Shaping a nanobody against a bacterial 3-oxoacyl-ACP synthase

The target is 3-oxoacyl-ACP synthase from the Bacillus cereus group, possibly a single domain of it: MGINELIEEQTKIKRPILTPEEQEIIEKKIIDSYTSESEILLTYFEDGRLLTCYMTVVNMNSLKRSITCTDPYHNKIKINFKDIIHIQ

The starting binder is a nanobody of 122 residues: QVQLAESGGGLVQAGGSLRLSCAASGRTDLIIFFGWFRQAPGKERDFVAGIVEFFGKAYYADSVKGRFTITRDNYKNTLYLQMDSLKPEDTAVYYCKGKVLNPRRGISESVWGQGTLVTVSS

In silico complex, binder last:
């Protein structure tokens, strides 16, 4: 293992754990974005990192427990619900 | 394709009750969000209550919590809004709204009913 690989592993974090209250706030903001077609600033967990992007929720899939969002450039991004950490 | 039709609006005195219905037809199995919005004269269309399959529960605007109850009859594909303890401020045209999955595009699209008028007199 090289020094660069060790540094990269040291910068990765574990998935944050949310309280039930934090989870409910996230749910309400997803619903507002979905029903009002409004843009939100969404933070999600991916491969040991937190990513923050402006997104609009355009679909929800109960079987896969995931949402589909579009970014300002109209790319579709599918995010597992458990990976959504914060919505501003 | 989904179509929505509201009924049950009318004139009622303050403190009274009404029950609104929204009958859905077509590909109702594709409805992901099913809910009610209202628009008072000169105001924007505001959320009242909704059911979201993804989260398995009902959501209400603060102004109607404890007074309004939303239910869905999946057999009849009908959404109901029971409105109790009505106030003059509840006077509005009530619209049924669905967010319906478009399977070819993989996104949901909005469908609105034509609206039903509720007038609450003092």
């Amino acid at each position: 293992m090289g020094i660069n690989e060790l540094i990269e592993e040291q910068t990765k974090i574990k998935r944050p754990i949310l309280t039930p209250e934090e989870q409910e706030i996230i749910e309400k903001k997803i619903i507002d974005s979905y029903t009002s077609e409004s843009e939100i600033l969404l933070t999600y967990f991916e491969d040991g990192r937190l990513l923050t992007c402006y997104m609009t929720v355009v679909n929800m899939n109960s079987l896969k427990r995931s949402i589909t969002c579009t970014d300002p450039y109209h790319n579709k991004i599918k995010i597992n619900f458990k990976d959504i950490i914060h919505i501003q | 394709q989904v179509q929505l039709a509201e009924s049950g609006g009318g004139l009622v005195q303050a403190g009274g009750s009404l029950r609104l219905s929204c009958a859905a037809s077509g590909r109702t199995d594709l409805i992901i969000f099913f809910g009610w919005f209202r628009q008072a004269p000169g105001k924007e269309r505001d959320f009242v209550a909704g059911i979201v399959e993804f989260f398995g529960k009902a959501y209400y605007a603060d102004s109607v919590k404890g007074r309004f109850t939303i239910t869905r009859d999946n057999y009849k594909n009908t959404l109901y809004l029971q409105m109790d303890s009505l106030k003059p401020e509840d006077t509005a045209v009530y619209y049924c709204k669905g967010k319906v999955l478009n399977p070819r595009r993989g996104i949901s699209e909005s469908v609105w009913g034509q609206g039903t008028l509720v007038t609450v007199s003092s």

The target site includes helical residues E27, K28, I31, Y34, T35, S36 and F81, strand residues V58, N59, M60, N61, R65, S66 and K76, and loop residues E37 and S62. Numbering is sequential along each chain and follows no antibody scheme. All structures and binding effects here are computed, not measured, and may be mistaken. Each variant is made from the best design so far, the incumbent, and compared with it.

1. Problem: What happens when the binder's CDR3 changes from S to D at position 108? Solution: Predicted affinity rises sharply. Like serine, aspartate hydrogen-bonds to the target's Y34 and N59 and pairs backbones with V58, but it also fits against N59. The binder's F55 and I107 newly reach the target's M60 and K76, respectively. A short carboxylate probably suits these hydrogen-bond donors while filling more space. This variant becomes the incumbent.

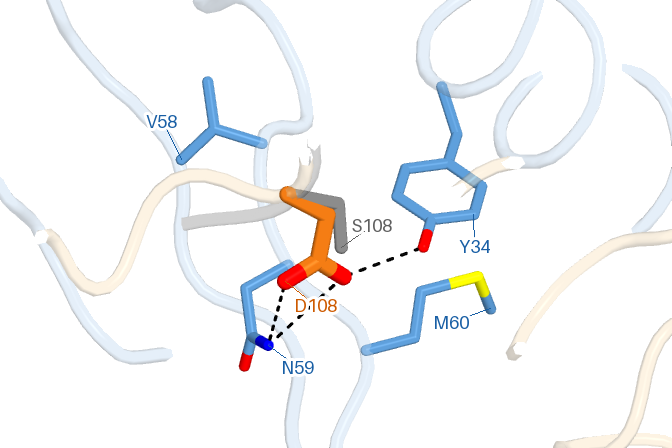
S to D at position 108 near target Y34, V58, N59 and M60, with the old side chain gray, the new one orange and target residues blue. Only one of the repeated predictions is pictured each time, with dashes for its possible hydrogen bonds; the discussion ignores those that don't recur across predictions.

2. Problem: How does the binder fare with F to L at position 54 in CDR2 and K to R at position 99 in CDR3? Solution: It is predicted to bind much worse. F54 lies against the target's M60, N61, S62, R65, S66 and F81, of which leucine keeps only M60 and R65. Arginine preserves the salt bridge to the target's E37. The shrunken contact at 54 is suspect, though the pair cannot assign blame.

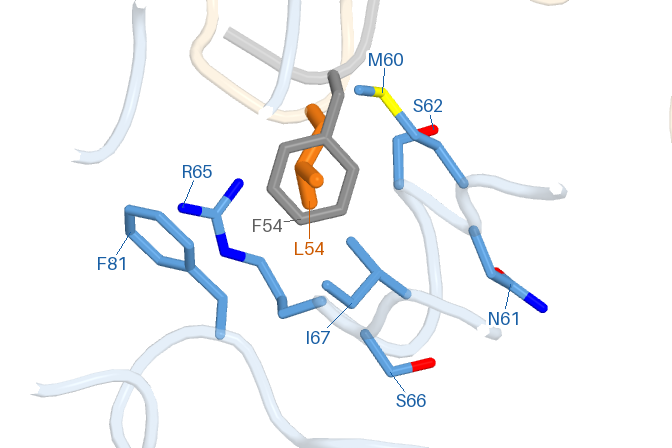
F to L at position 54, with target M60, N61, S62, R65, S66, I67 and F81.

3. Problem: What follows from F to N at position 55 in CDR2, together with S to A at position 110 in CDR3? Solution: Predicted affinity falls steeply, and no reliable pose emerges. In the incumbent, F55 covers the target's E27, I31, M60 and F81, while S110 hydrogen-bonds to E37. Losing either the greasy ring or the hydroxyl could be responsible.

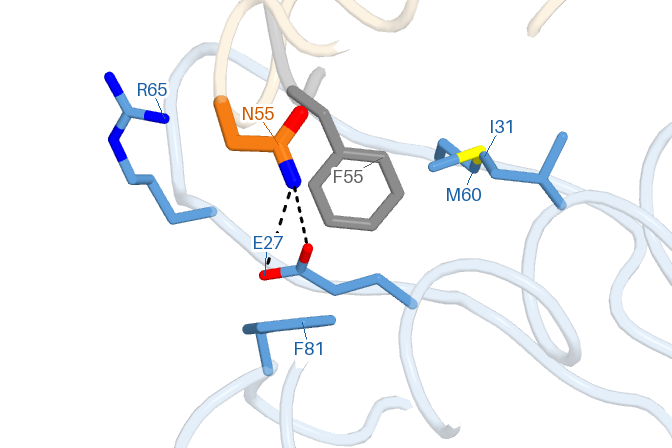
F to N at position 55, with target E27, I31, M60, R65 and F81.

4. Problem: What does K to Y at position 97 in CDR3 do? Solution: It is predicted to diminish binding greatly. Tyrosine retains lysine's hydrogen bond to the backbone of target T35 and leans against that residue. Across the interface, however, the binder's V52 and F55 lose touch with the target's M60. The bulky ring may shift how the nanobody sits.

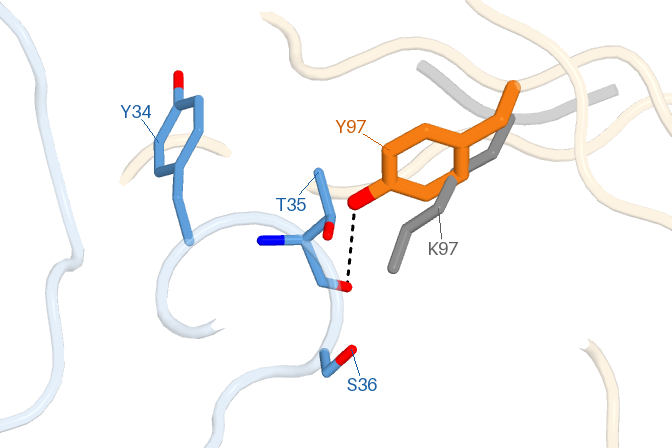
K to Y at position 97, with target Y34, T35 and S36.

5. Problem: How does S to Y at position 110 compare with the incumbent? Solution: It comes out far behind in the prediction, with no dependable placement on the target. Both side chains carry a hydroxyl, but tyrosine holds it much farther out. The hydrogen bond to the target's E37 may need serine's short reach.

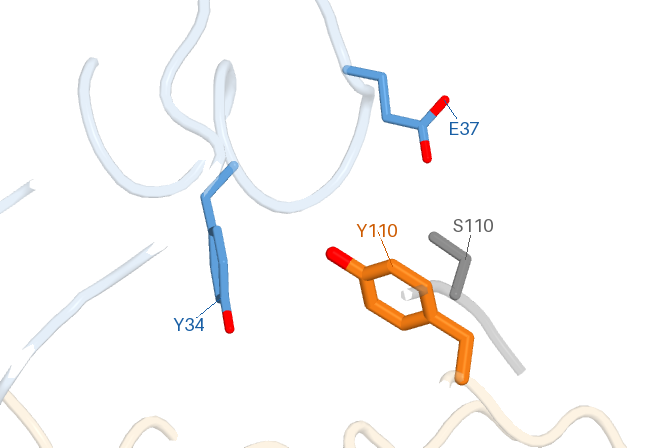
S to Y at position 110, with target Y34 and E37.

6. Problem: What if F to R at position 55 is combined with K to F at position 97? Solution: Predicted affinity decreases greatly, and the pose is uncertain. Arginine puts a charge by the target's nonpolar I31, M60 and F81, while phenylalanine cannot donate lysine's hydrogen bond to T35. Either could matter.

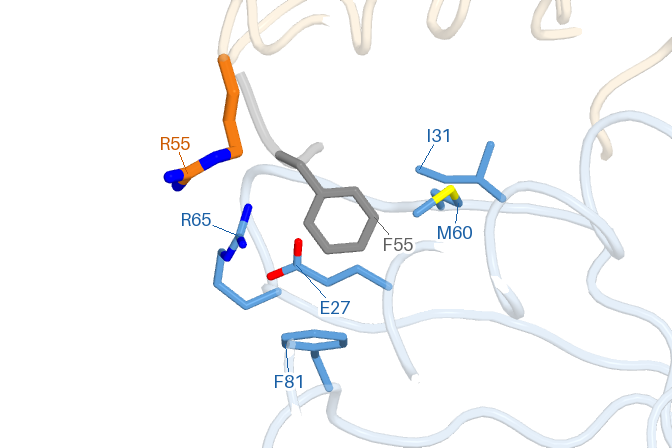
F to R at position 55, with the variant laid onto the earlier design's pose beside target E27, I31, M60, R65 and F81.

7. Problem: What is the effect of F to L at position 54 alone? Solution: The variant is predicted to bind far worse and has no trustworthy pose. This mutation could therefore account for variant 2 without the arginine. Being hydrophobic is apparently not enough in the patch around the target's M60, R65 and F81.

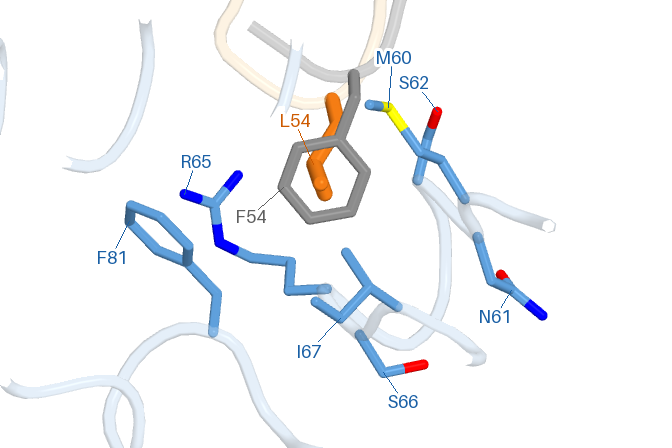
F to L at position 54, with target M60, N61, S62, R65, S66, I67 and F81.

8. Problem: Where does D to I at position 108 leave the binder? Solution: Predicted affinity drops a long way, and the model cannot settle on a complex. Isoleucine's branched hydrocarbon side chain cannot hydrogen-bond to the target's Y34 and N59, which plausibly contributes to the loss.

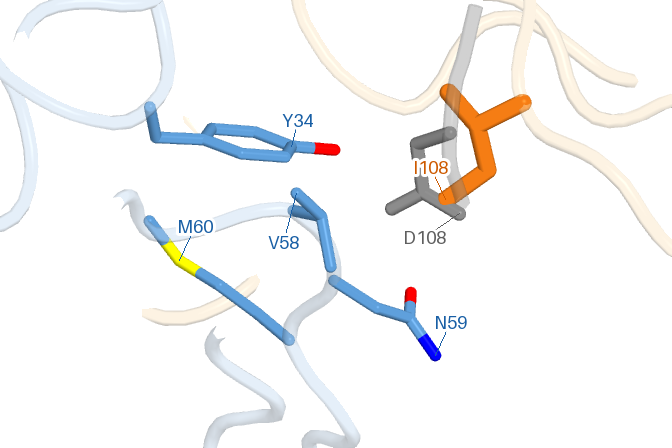
D to I at position 108, with target Y34, V58, N59 and M60.

9. Problem: What comes of Y to L at position 59 in CDR2? Solution: The mutation is predicted to diminish binding substantially. The binder's tyrosine hydrogen-bonds to the target's E27 and rests on K28 and I31, whereas leucine touches only I31. The binder's F33 also loses the target's Y34. This helix seems to favor a ring with a polar tip.

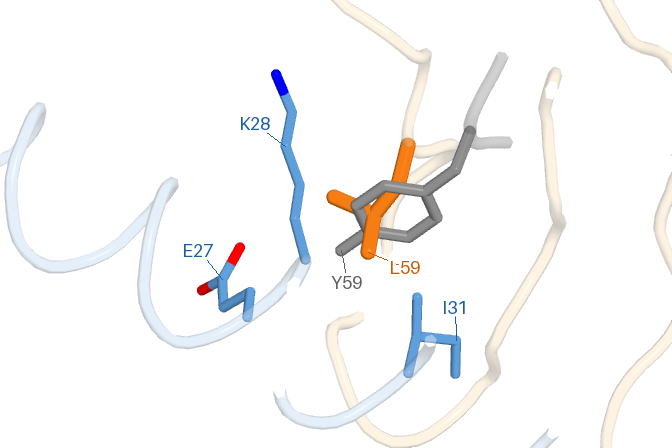
Y to L at position 59, with target E27, K28 and I31.

10. Problem: How does D to E at position 108 turn out? Solution: This variant lands far behind in the prediction, without a reliable pose. The charge is unchanged, so the extra methylene probably carries the carboxylate out of position for the target's Y34 and N59. Length appears to count as well as polarity.

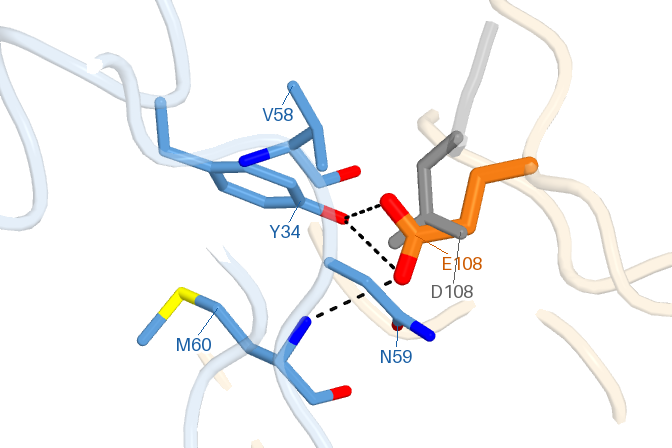
D to E at position 108, with target Y34, V58, N59 and M60.

11. Problem: What happens with K to N at position 99? Solution: Predicted affinity decreases. Asparagine still touches the target's Y34 and hydrogen-bonds to its backbone, but the salt bridge to E37 disappears. A long, positive side chain likely helps by reaching both residues.

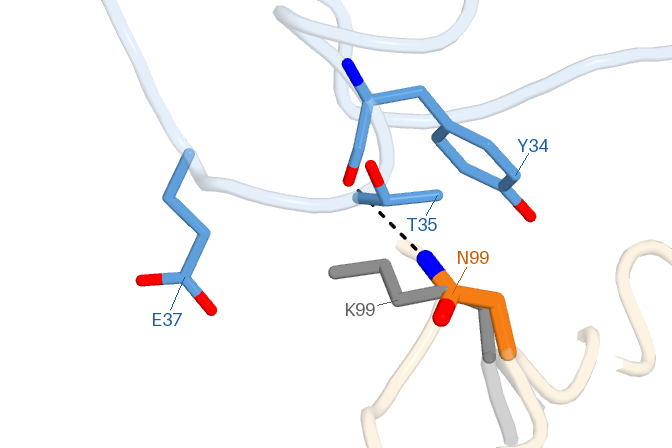
K to N at position 99, with target Y34, T35 and E37.

12. Problem: What do F to L at position 33 in CDR1 and S to P at position 110 do together? Solution: The pair is predicted to bind much worse, leaving the pose unresolved. Leucine replaces a ring that lies against the target's Y34 and T35. Proline removes the hydroxyl serving E37 and constrains the backbone. Their effects cannot be separated.

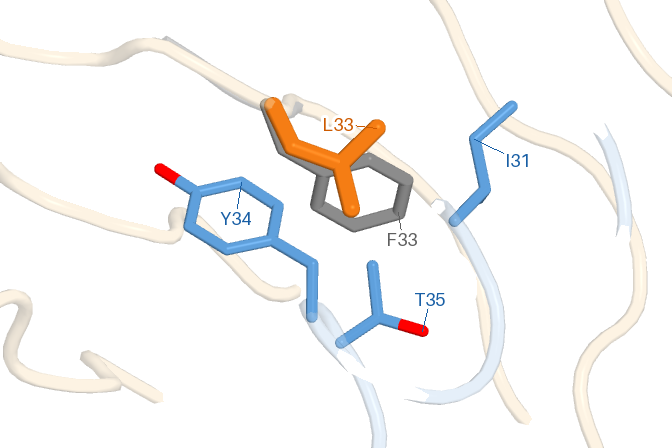
F to L at position 33, with the variant laid onto the earlier design's pose beside target I31, Y34 and T35.

13. Problem: How does the binder respond to F to Y at position 54? Solution: Predicted affinity falls. Tyrosine stays against the target's M60, N61, S62 and R65 and hydrogen-bonds to the backbone of R65 and S66, but no longer touches F81. Accommodating the hydroxyl may draw the ring away from that nonpolar partner.

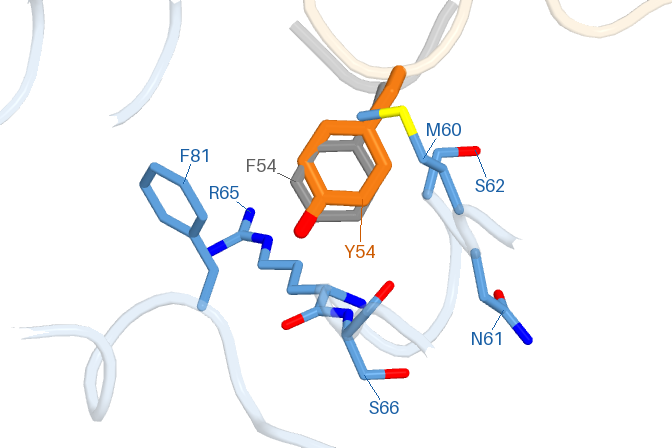
F to Y at position 54, with target M60, N61, S62, R65, S66 and F81.

14. Problem: What results from F to S at position 33? Solution: The variant is predicted to bind considerably worse. Serine only grazes the target's Y34 and misses T35. The binder's I32 also loses the target's Y34, and its Y59 loses K28. The ring probably helps seat the nanobody along this helix.

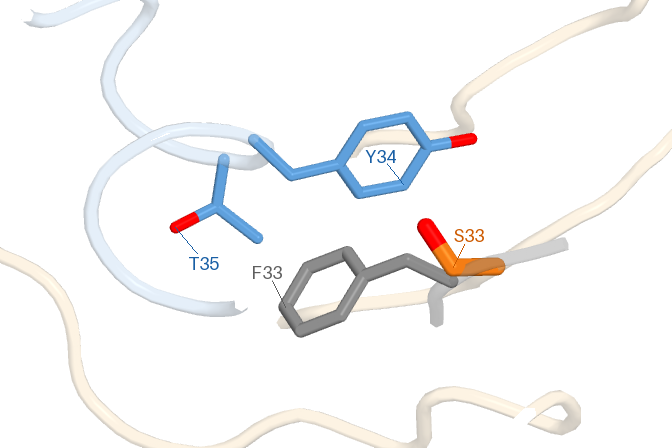
F to S at position 33, with target Y34 and T35.

15. Problem: What does L to T at position 101 in CDR3 bring? Solution: Predicted affinity is essentially unchanged, and the incumbent stays. Both side chains merely brush the target's N59, so the swap likely has little to act on. Elsewhere, the binder's D108 gains a hydrogen bond to the backbone of target M60, while F54 loses its backbone bond to S62.

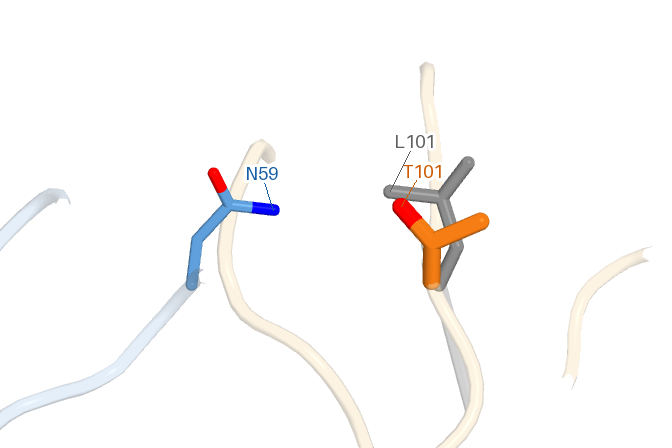
L to T at position 101, with target N59.

16. Problem: How does F to S at position 54 fare? Solution: It comes out behind in the prediction. Serine hydrogen-bonds to the target's S62 but gives up the ring's broad contact, and the binder's F33, V52 and Y59 each lose a partner. The contacts do not explain why this costs less than leucine does.

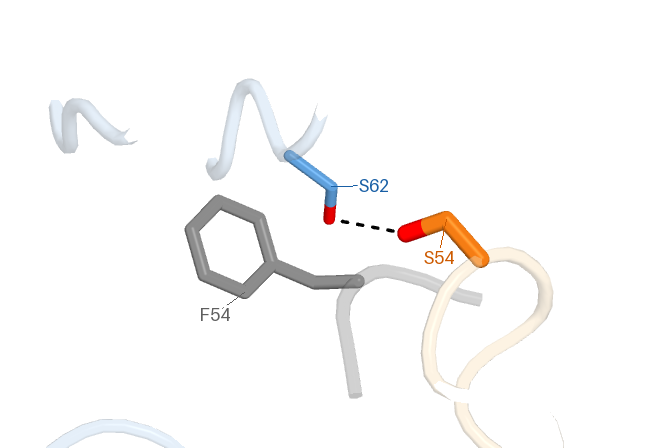
F to S at position 54 near target S62, with the old binder laid onto the new pose.

17. Problem: What follows from L to P at position 101 and E to D at position 109, both in CDR3? Solution: Predicted affinity increases, and both mutations enter the incumbent. Neither new residue holds a lasting contact with the target. The binder's framework F37 now meets the target's T35, and D108 hydrogen-bonds to the backbone of M60, although F54 loses its bond to S62. A change in loop shape is a possible cause, but neither mutation can be credited alone.

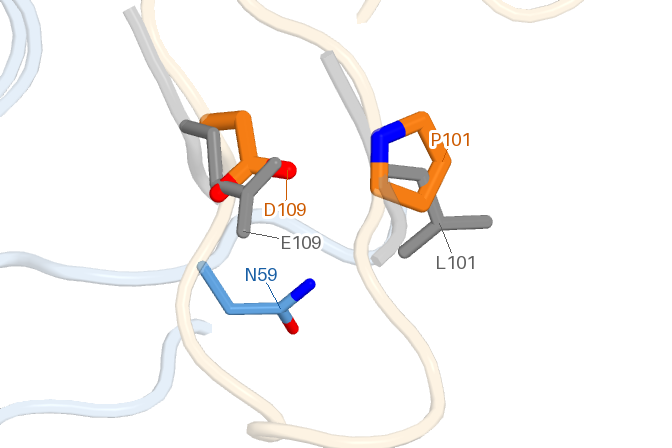
L to P at position 101 and E to D at position 109, with target N59.

18. Problem: What is the effect of I to K at position 32 in CDR1? Solution: It is predicted to boost binding, and the mutation is kept. Isoleucine rests against the target's Y34, whereas lysine hydrogen-bonds to the backbone of M60. The binder's V52 and D108 lose their contacts with that methionine. Lysine's long reach to a backbone carbonyl may outweigh these losses.

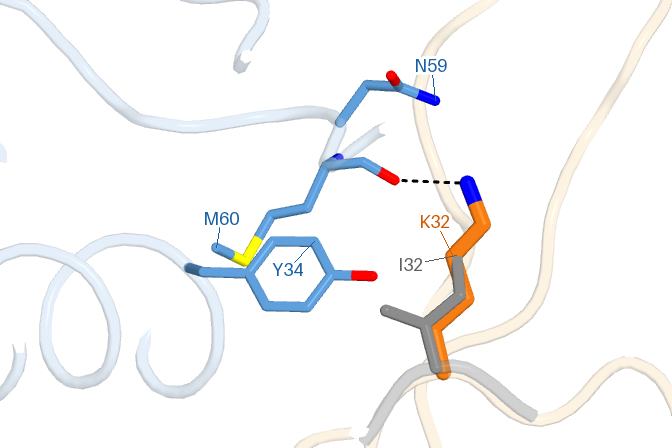
I to K at position 32, with target Y34, N59 and M60.

Variant 18 is the best design overall, with a confidently modelled interface and much higher predicted affinity than the start. It carries I to K at position 32, L to P at position 101, S to D at position 108 and E to D at position 109.

Its sequence is: QVQLAESGGGLVQAGGSLRLSCAASGRTDLIKFFGWFRQAPGKERDFVAGIVEFFGKAYYADSVKGRFTITRDNYKNTLYLQMDSLKPEDTAVYYCKGKVPNPRRGIDDSVWGQGTLVTVSS

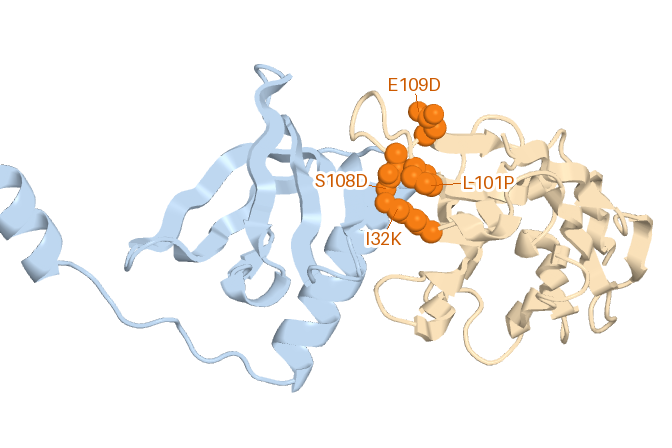
The whole final complex, with the target pale blue, the binder pale orange and side chains that differ from the start as orange spheres.

What does this target want from a binder? The predictions favor aromatic rings at several positions: F54 against the target's M60, R65 and F81, Y59 at its E27 and I31, and F33 beside its T35. The binder's F55 also covers nonpolar surface, though it is changed only in paired mutations.

Around these rings, the predictions favor polar side chains of the proper length. Short D108 serves the target's Y34 and N59, and small S110 serves E37. Lysines at binder positions 32, 97 and 99 reach the target's backbone, with K99 also pairing with E37. The combination of P101 and D109 is favored without steady contact of its own.

The predictions argue against replacing F54 even with tyrosine, putting leucine at 59 or serine at 33, making 108 longer or greasy, placing bulky rings at 97 or 110, and removing the positive charge at 99.